# Nanobody substitutions against a GDSL-like lipase/acylhydrolase

The target was a GDSL-like lipase/acylhydrolase from Bacteroidota, possibly a single domain of the protein. The site spanned two helices, a strand and the adjoining loops.

Target sequence: MKYYEVKIDTPSLILFERYLKECKANGINIVFVYTPEYIEGQLFVKNRKQIIDLYTNFSVKYKIPFYDYSKDTMSYQKKYFYNALHLNKTGAELFTTRLTQKLKSIYTTNH

Starting nanobody (VHH): QVQLQESGGGLVQAGGSLRLSCAASGNTFILYILGWYRQAPGKEREFVAAINSYGSPYYADSVKGRFTISRDNAKNTVYLQMNSLKPEDTAVYYCASVQFEYWGQGTQVTVSS

Predicted complex (target, then binder):
């Protein structure tokens, strides 16, 4: 069984962090979303923890909400995926609906 | 929807220890980065510690080495172990998600000299 490892590149992280700072300075709301991935396929990404930790660090530092859908109930249902990592059309439409409802409930509520 | 309930606060002498608990209700406990924030009278709320779904901890510089955050996913609970407490740690401690989308009612910690 082969595992997949996401490369993390320091110059890209510096640029990304600059982008986050610029968004905050201009009042642009940012949300991090980790999309659903089929639960058995999640073992395929060797450094998934490293990636989640990276976004967590930025989430805490810049007060950016982070929704980790990798453990959502959709991720346990093979019928929403065309391979181990990617949503099919039905899965993508369901996820998009749920994400939209979440964002709507957060940003349409007055303080 | 997530509801958060803190417990474990109280009065303790400087150098002492306390353990705070945050019980979370709701089926989406693991979707959120949860943490502890504190607010002293007349001050803004400040970050103390956070823990992600993989159990990786993050700390404010002022508490590193003295405080330990942990989570027990089976109990839907986040803990803050506070050691070597100082009077400056006196505050109301809140369990919360990032940006306070969900937050508890707070628990008072008072550290006497």
């Amino acid at each position: 069984m082969k595992y997949y490892e996401v490369k993390i590149d320091t110059p890209s992280l510096i640029l990304f962090e600059r982008y986050l700072k610029e968004c905050k300075a201009n009042g642009i709301n940012i949300v991090f979303v980790y999309t659903p991935e089929y639960i058995e396929g999640q073992l395929f990404v060797k450094n998934r923890k490293q990636i989640i930790d990276l976004y967590t660090n930025f989430s805490v530092k810049y007060k950016i909400p982070f929704y980790d859908y990798s453990k959502d109930t959709m991720s346990y249902q093979k019928k929403y995926f065309y391979n181990a990592l990617h949503l099919n059309k039905t899965g993508a439409e369901l996820f998009t609906t749920r994400l939209t409802q979440k964002l709507k409930s957060i940003y349409t509520t007055n303080h | 929807q997530v509801q958060l309930q803190e417990s474990g606060g109280g009065l303790v002498q400087a150098g002492g220890s306390l353990r705070l608990s945050c019980a979370a209700s709701g089926n989406t406990f693991i979707l959120y980065i949860l943490g502890w924030y504190r607010q002293a009278p007349g001050k803004e709320r400040e970050f103390v510690a956070a823990i992600n779904s993989y159990g990786s901890p993050y700390y404010a510089d002022s508490v590193k080495g003295r405080f330990t955050i942990s989570r027990d996913n089976a109990k839907n609970t986040v803990y803050l172990q506070m050691n070597s407490l100082k009077p400056e740690d006196t505050a109301v401690y809140y369990c919360a998600s990032v940006q306070f989308e969900y937050w508890g009612q707070g628990t008072q910690v008072t550290v006497s000299s």

Residues are numbered sequentially along each chain, without an antibody numbering scheme. All structures and binding effects here were inferred by computation, and none was measured. Each mutant was made from, and compared with, the best binder so far, called the template.

## 1. Tyr58→Asn + Glu101→Asn

With Tyr58→Asn + Glu101→Asn, the binder was predicted to bind less tightly. In the template, CDR2 Tyr58 lay against target Thr56 and Asn57 and hydrogen-bonded to the target's Asp53 backbone, while CDR3 Glu101 hydrogen-bonded to target Tyr67. The mutant had no reliable pose. Either shorter side chain may have fallen short of its partners.

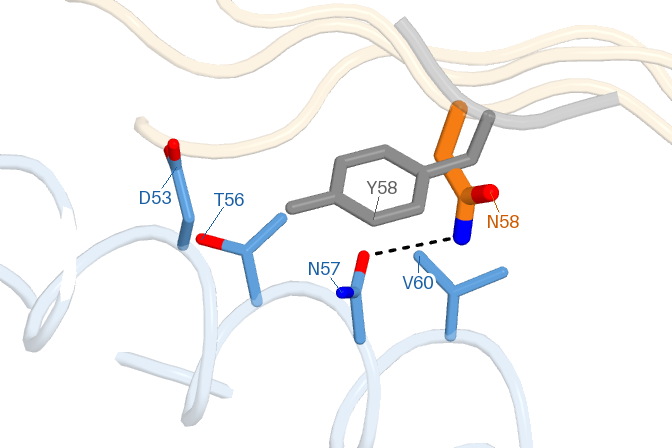
Tyr58→Asn, with the old side chain in gray, the new in orange, and target Asp53, Thr56, Asn57 and Val60 in blue. Only one of the repeated predictions is pictured each time, with dashes for its possible hydrogen bonds; some don't hold up in repeat predictions, and the text doesn't count them.

## 2. Ser56→Ala

Given Ser56→Ala, the model expected diminished binding. CDR2 Ser56 had hydrogen-bonded to target Lys49 and Asp53. Alanine lacks the hydroxyl for these bonds, which may explain why the mutant could not be placed confidently.

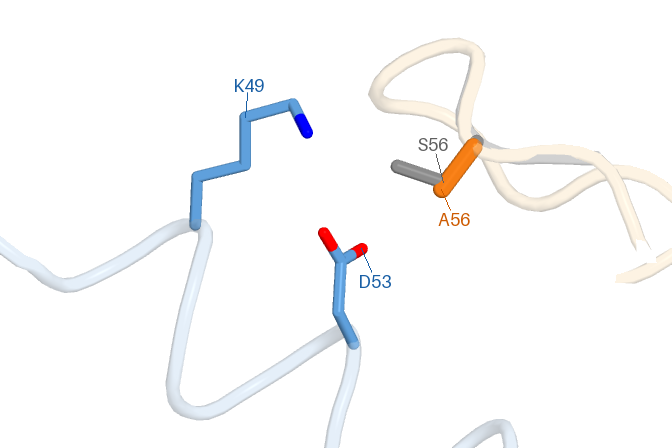
Ser56→Ala laid onto the template's pose, beside target Lys49 and Asp53.

## 3. Ser56→Tyr

The binder carrying Ser56→Tyr underperformed the template in predicted binding, and its pose was uncertain. Tyrosine has a hydroxyl, but holds it much farther from the backbone. Together with the alanine result, this suggested that target Lys49 and Asp53 suited a short polar partner.

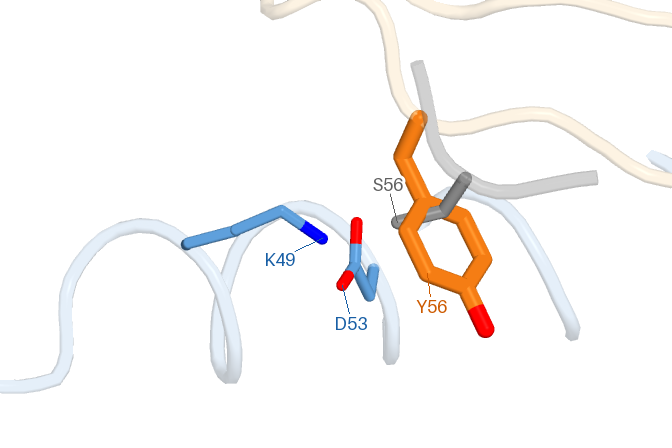
Ser56→Tyr beside target Lys49 and Asp53.

## 4. Ser53→Thr + Gln99→Gly

Ser53→Thr + Gln99→Gly made the binder bind better in the model. In CDR2, Thr53 kept serine's hydrogen bond to target Asp68 and added packing against it, plausibly through the extra methyl. In CDR3, Gln99 had rested on target Pro65, whereas glycine only grazed Pro65 and Lys63. Binder Leu31 also gained contact with target Asp72, and binder Tyr58 another hydrogen bond to target Asp53. Neither substitution could be credited alone, and both entered the template.

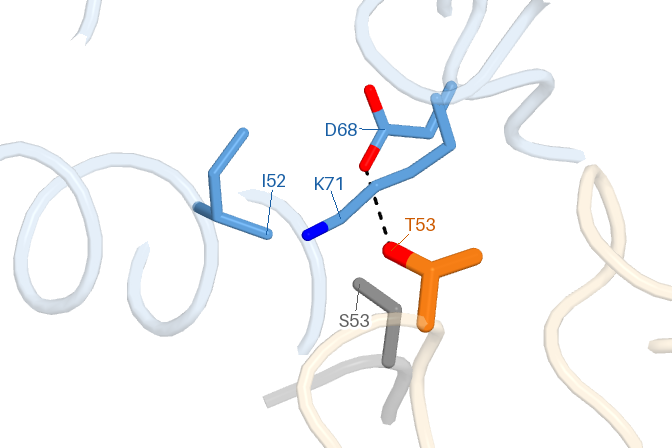
Ser53→Thr near target Ile52, Asp68 and Lys71.

## 5. Thr28→Glu

For Thr28→Glu, predicted affinity improved over the template. CDR1 Thr28 had hardly reached target Lys102. The longer, negatively charged glutamate formed salt bridges with target Arg98 and Lys102, the likely source of the gain. Glu28 was carried forward.

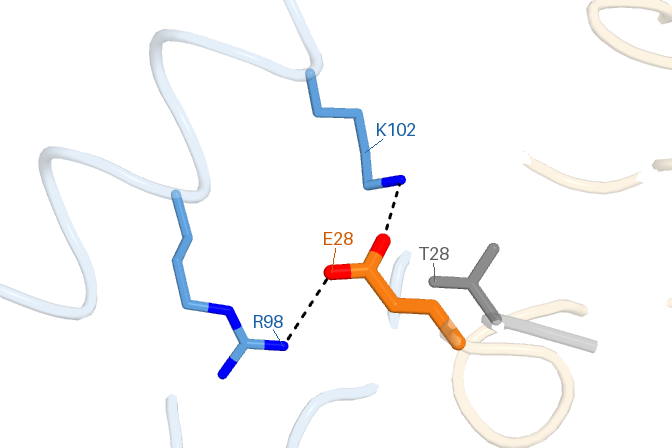
Thr28→Glu with target Arg98 and Lys102.

## 6. Gly99→Pro

Against the template, Gly99→Pro roughly tied on predicted binding. Proline sat against target Lys63, Ile64 and Pro65, where glycine had made little contact, but binder Glu28 lost its salt bridge to target Arg98. The two effects may have cancelled. Gly99 stayed.

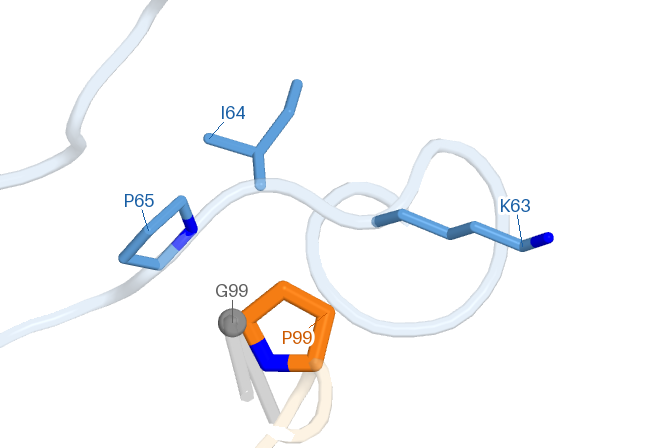
Gly99→Pro beside target Lys63, Ile64 and Pro65.

## 7. Leu31→Arg + Tyr54→Asp

Following Leu31→Arg + Tyr54→Asp, the binder was expected to bind far less tightly. CDR1 Leu31 had formed a backbone-to-backbone hydrogen bond with target Asp68 and packed against Tyr69 and Asp72. CDR2 Tyr54 had covered target Arg48, Lys49 and Ile52. No dependable pose emerged. Both substitutions put a charge in place of a packing side chain, and either could have been responsible.

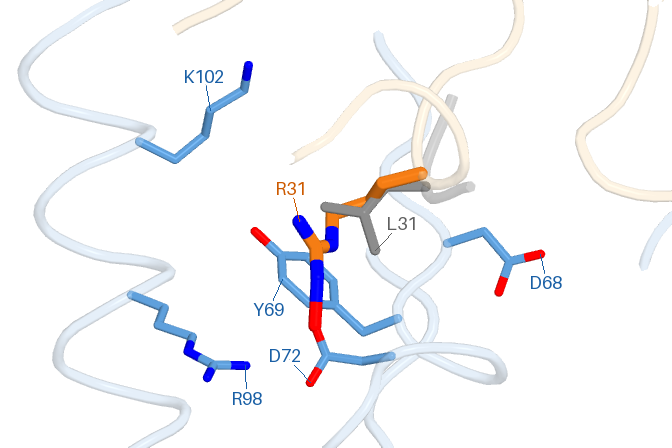
Leu31→Arg near target Asp68, Tyr69, Asp72, Arg98 and Lys102.

## 8. Tyr32→Arg

Given Tyr32→Arg, the model expected greatly diminished binding and settled on no clear pose. CDR1 Tyr32 had packed against target Tyr67 and hydrogen-bonded to target Lys102. Arginine removed the aromatic ring and probably brought a positive charge near that lysine.

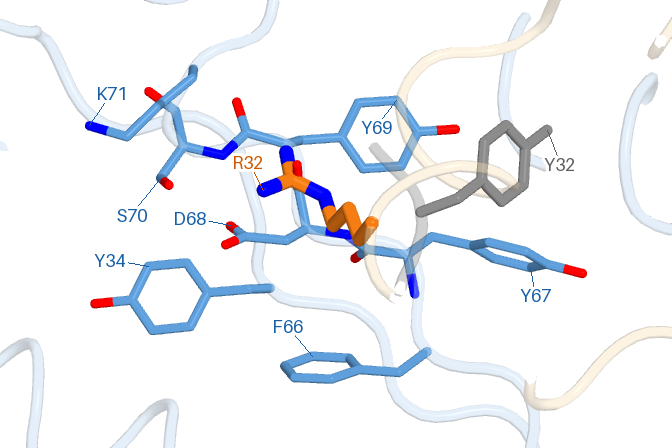
Tyr32→Arg laid onto the template's pose, near target Phe66, Tyr67, Asp68 and Tyr69.

## 9. Gly99→Phe

The Gly99→Phe mutant fell far short of the template in predicted binding and could not be positioned reliably. Glycine had only brushed target Lys63 and Pro65. Since compact proline had been tolerated, the bulk of the ring seemed a likelier cause than lost backbone flexibility.

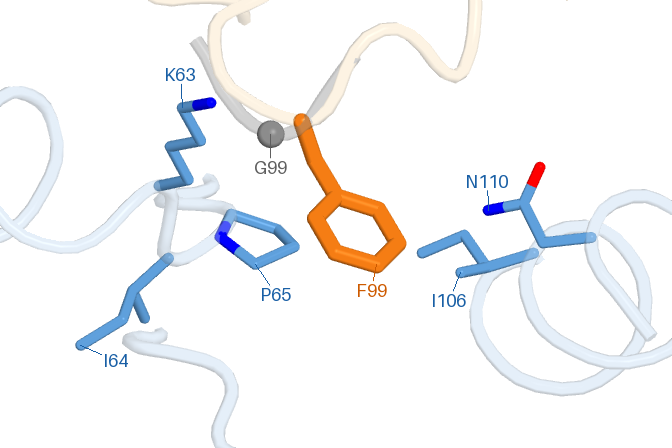
Gly99→Phe near target Lys63, Ile64, Pro65 and Ile106.

## 10. Tyr58→Phe

Tyr58→Phe made the binder a better one by prediction. Phenylalanine gave up tyrosine's hydrogen bonds to target Asp53, packing against that residue instead while staying on target Thr56 and Asn57. The ring apparently mattered more than the hydroxyl, whose bonds may not have repaid the cost of shedding water. Phe58 joined the template.

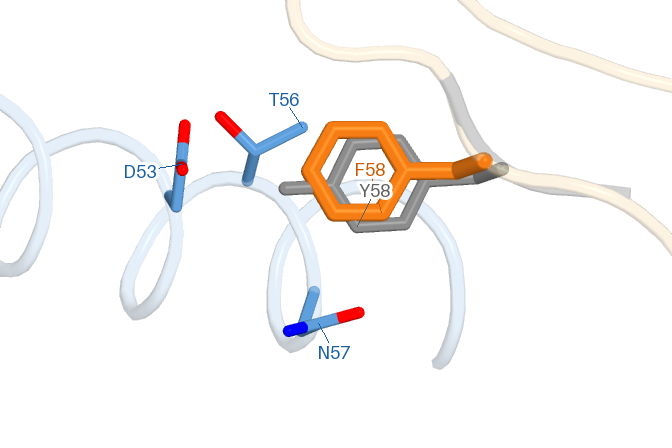
Tyr58→Phe against target Asp53, Thr56 and Asn57.

## 11. Thr53→Glu + Phe58→His

For Thr53→Glu + Phe58→His, predicted affinity declined steeply, with no trustworthy pose. Binder Thr53 had hydrogen-bonded to target Asp68, which would be expected to repel a glutamate. Histidine offered a smaller, more polar ring to target Asp53, Thr56 and Asn57. The two effects could not be separated.

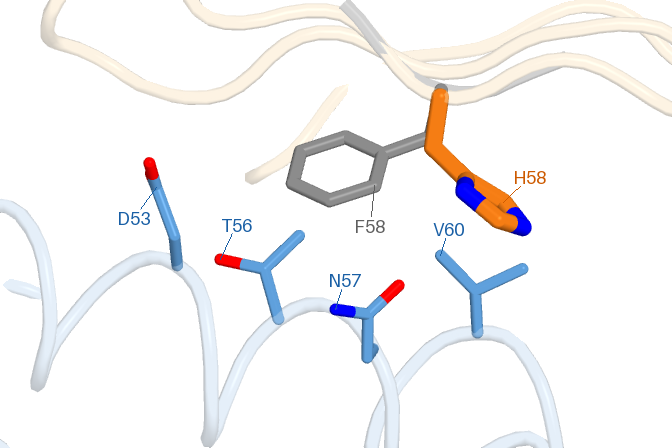
Phe58→His laid onto the template's pose, near target Asp53, Thr56, Asn57 and Val60.

## 12. Ile33→Leu + Tyr54→Phe

Against the template, Ile33→Leu + Tyr54→Phe lost heavily on predicted binding. CDR1 Ile33 had contacted target Thr56 and Phe66, and binder Tyr54 had lain against target Arg48, Lys49, Ile52 and Lys71. The mutant's placement was uncertain, and the old contacts did not explain such a large loss from two conservative changes.

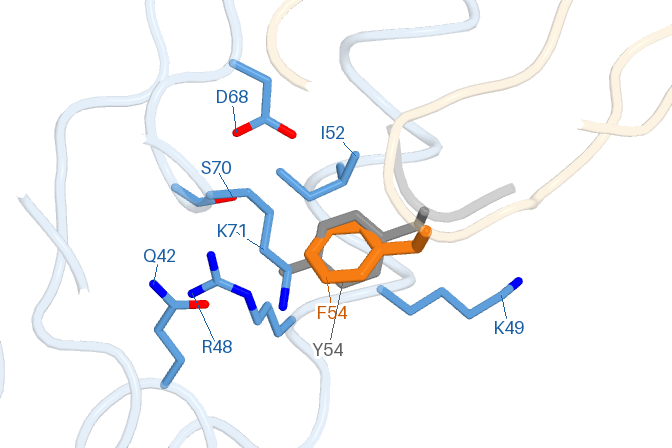
Tyr54→Phe among target Arg48, Lys49, Ile52, Asp68 and Lys71.

## 13. Ile33→Met

With Ile33→Met, the binder was predicted to bind about as tightly as the template. Methionine kept isoleucine's contact with target Phe66 but lost target Thr56, while binder Thr53 picked up target Lys71. Hydrophobic contact with Phe66 may have sufficed in this mutant. Ile33 was retained.

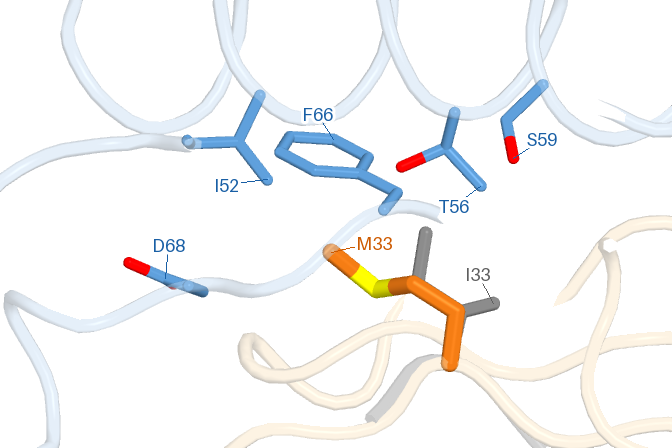
Ile33→Met near target Ile52, Thr56, Ser59 and Phe66.

## 14. Val98→Leu

Given Val98→Leu, the model expected weaker binding. CDR3 Val98, initially against target Lys63 and Ile64, by now rested on target Ser59 and Val60. Leucine touched the same pair, so the contacts did not explain the decline. Its greater length or different branching may have fitted less well.

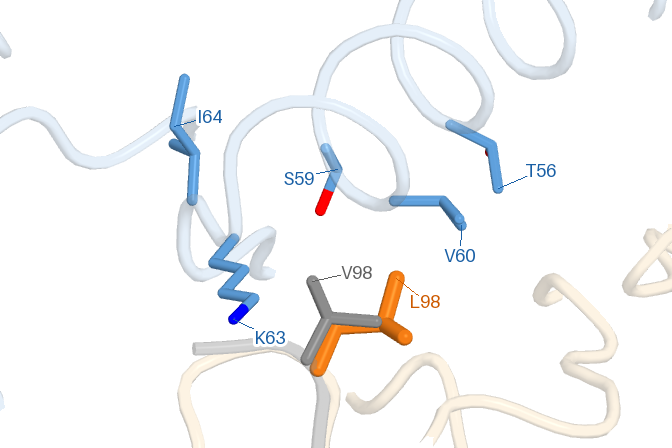
Val98→Leu near target Ser59, Val60, Lys63 and Ile64.

## 15. Val98→Thr

The binder carrying Val98→Thr outperformed the template in predicted binding. Threonine, close to valine in shape, preserved the packing on target Ser59 and Val60 and added a hydrogen bond to Ser59. Binder Tyr102 also gained contact with target Ile106. A hydroxyl without extra bulk appeared to suit the position, and Thr98 was kept.

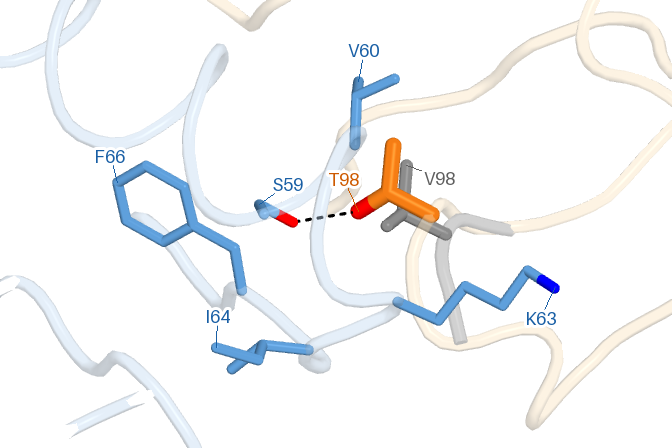
Val98→Thr near target Ser59, Val60, Lys63 and Phe66.

## 16. Gly99→Tyr + Glu101→Ile

Gly99→Tyr + Glu101→Ile made the binder bind much worse in the model. Tyr99 leaned on target Lys63, which glycine had only skimmed. Ile101 kept glutamate's packing on target Pro65 and Ile106 but lost both its contact and its hydrogen bond with target Tyr67. Binder Thr98 left target Ser59 and Val60 for Pro65, losing its hydrogen bond too. A bulky ring may have displaced CDR3, consistent with Gly99→Phe, though the loss of Glu101 could also have contributed.

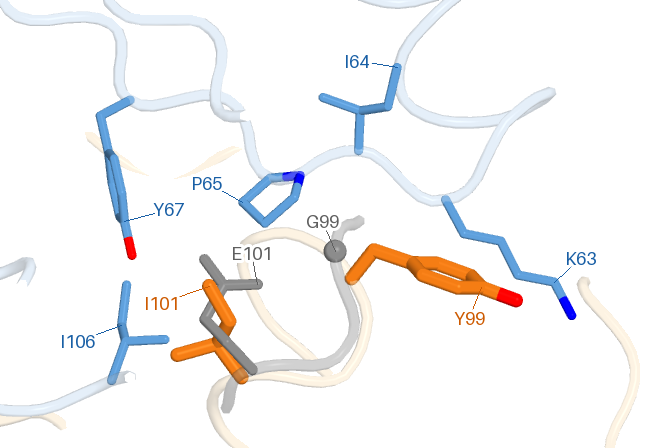
Gly99→Tyr + Glu101→Ile near target Lys63, Ile64, Pro65, Tyr67 and Ile106.

## The final design

The best design was mutant 15, carrying Thr28→Glu + Ser53→Thr + Tyr58→Phe + Val98→Thr + Gln99→Gly. It was predicted to bind far better than the starting nanobody, and its interface was modelled with moderate confidence.

Final sequence: QVQLQESGGGLVQAGGSLRLSCAASGNEFILYILGWYRQAPGKEREFVAAINTYGSPFYADSVKGRFTISRDNAKNTVYLQMNSLKPEDTAVYYCASTGFEYWGQGTQVTVSS

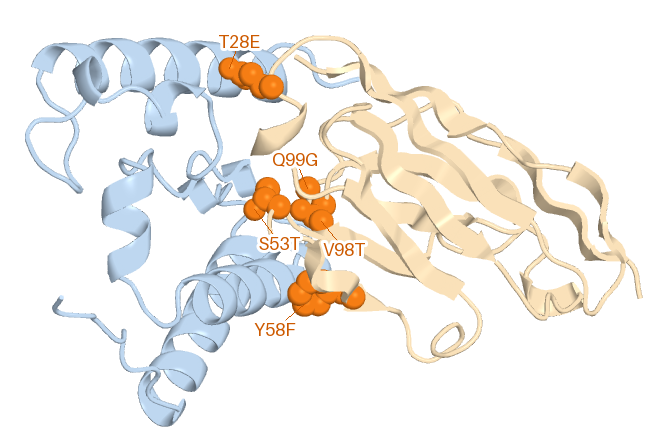
The final complex, with the target in pale blue, the binder in pale orange and the side chains that differ from the start as orange spheres.

## What this target wants from a binder

Along the target helix from Arg48 to Val60, the predictions favored aromatic rings and short hydroxyl-bearing side chains. Binder Tyr54 covered target Arg48, Lys49 and Ile52, and Phe58 did better than tyrosine over target Asp53, Thr56 and Asn57. Binder Ser56 bonded to target Lys49 and Asp53, and Thr98 to target Ser59. Binder Asn52 and Phe47 also contacted this helix but were never varied.

At the target strand, the predictions favored Tyr32 against target Tyr67, and isoleucine or methionine at binder position 33 against target Phe66. Binder Leu31 and Thr53 held target Asp68, and Glu101 bonded to target Tyr67, although these three were changed only in pairs. On the other helix, target Arg98 and Lys102 favored an acidic partner at binder position 28. Binder position 99 did best with compact glycine or proline.

The predictions argued against arginine at binder position 32, alanine or tyrosine at 56, leucine at 98 and a large aromatic ring at 99. Charged replacements at 31, 53 and 54 were suspect, on paired evidence only. Binder Arg45 remained close to the like charge of target Lys63, a possible repulsion that went untested.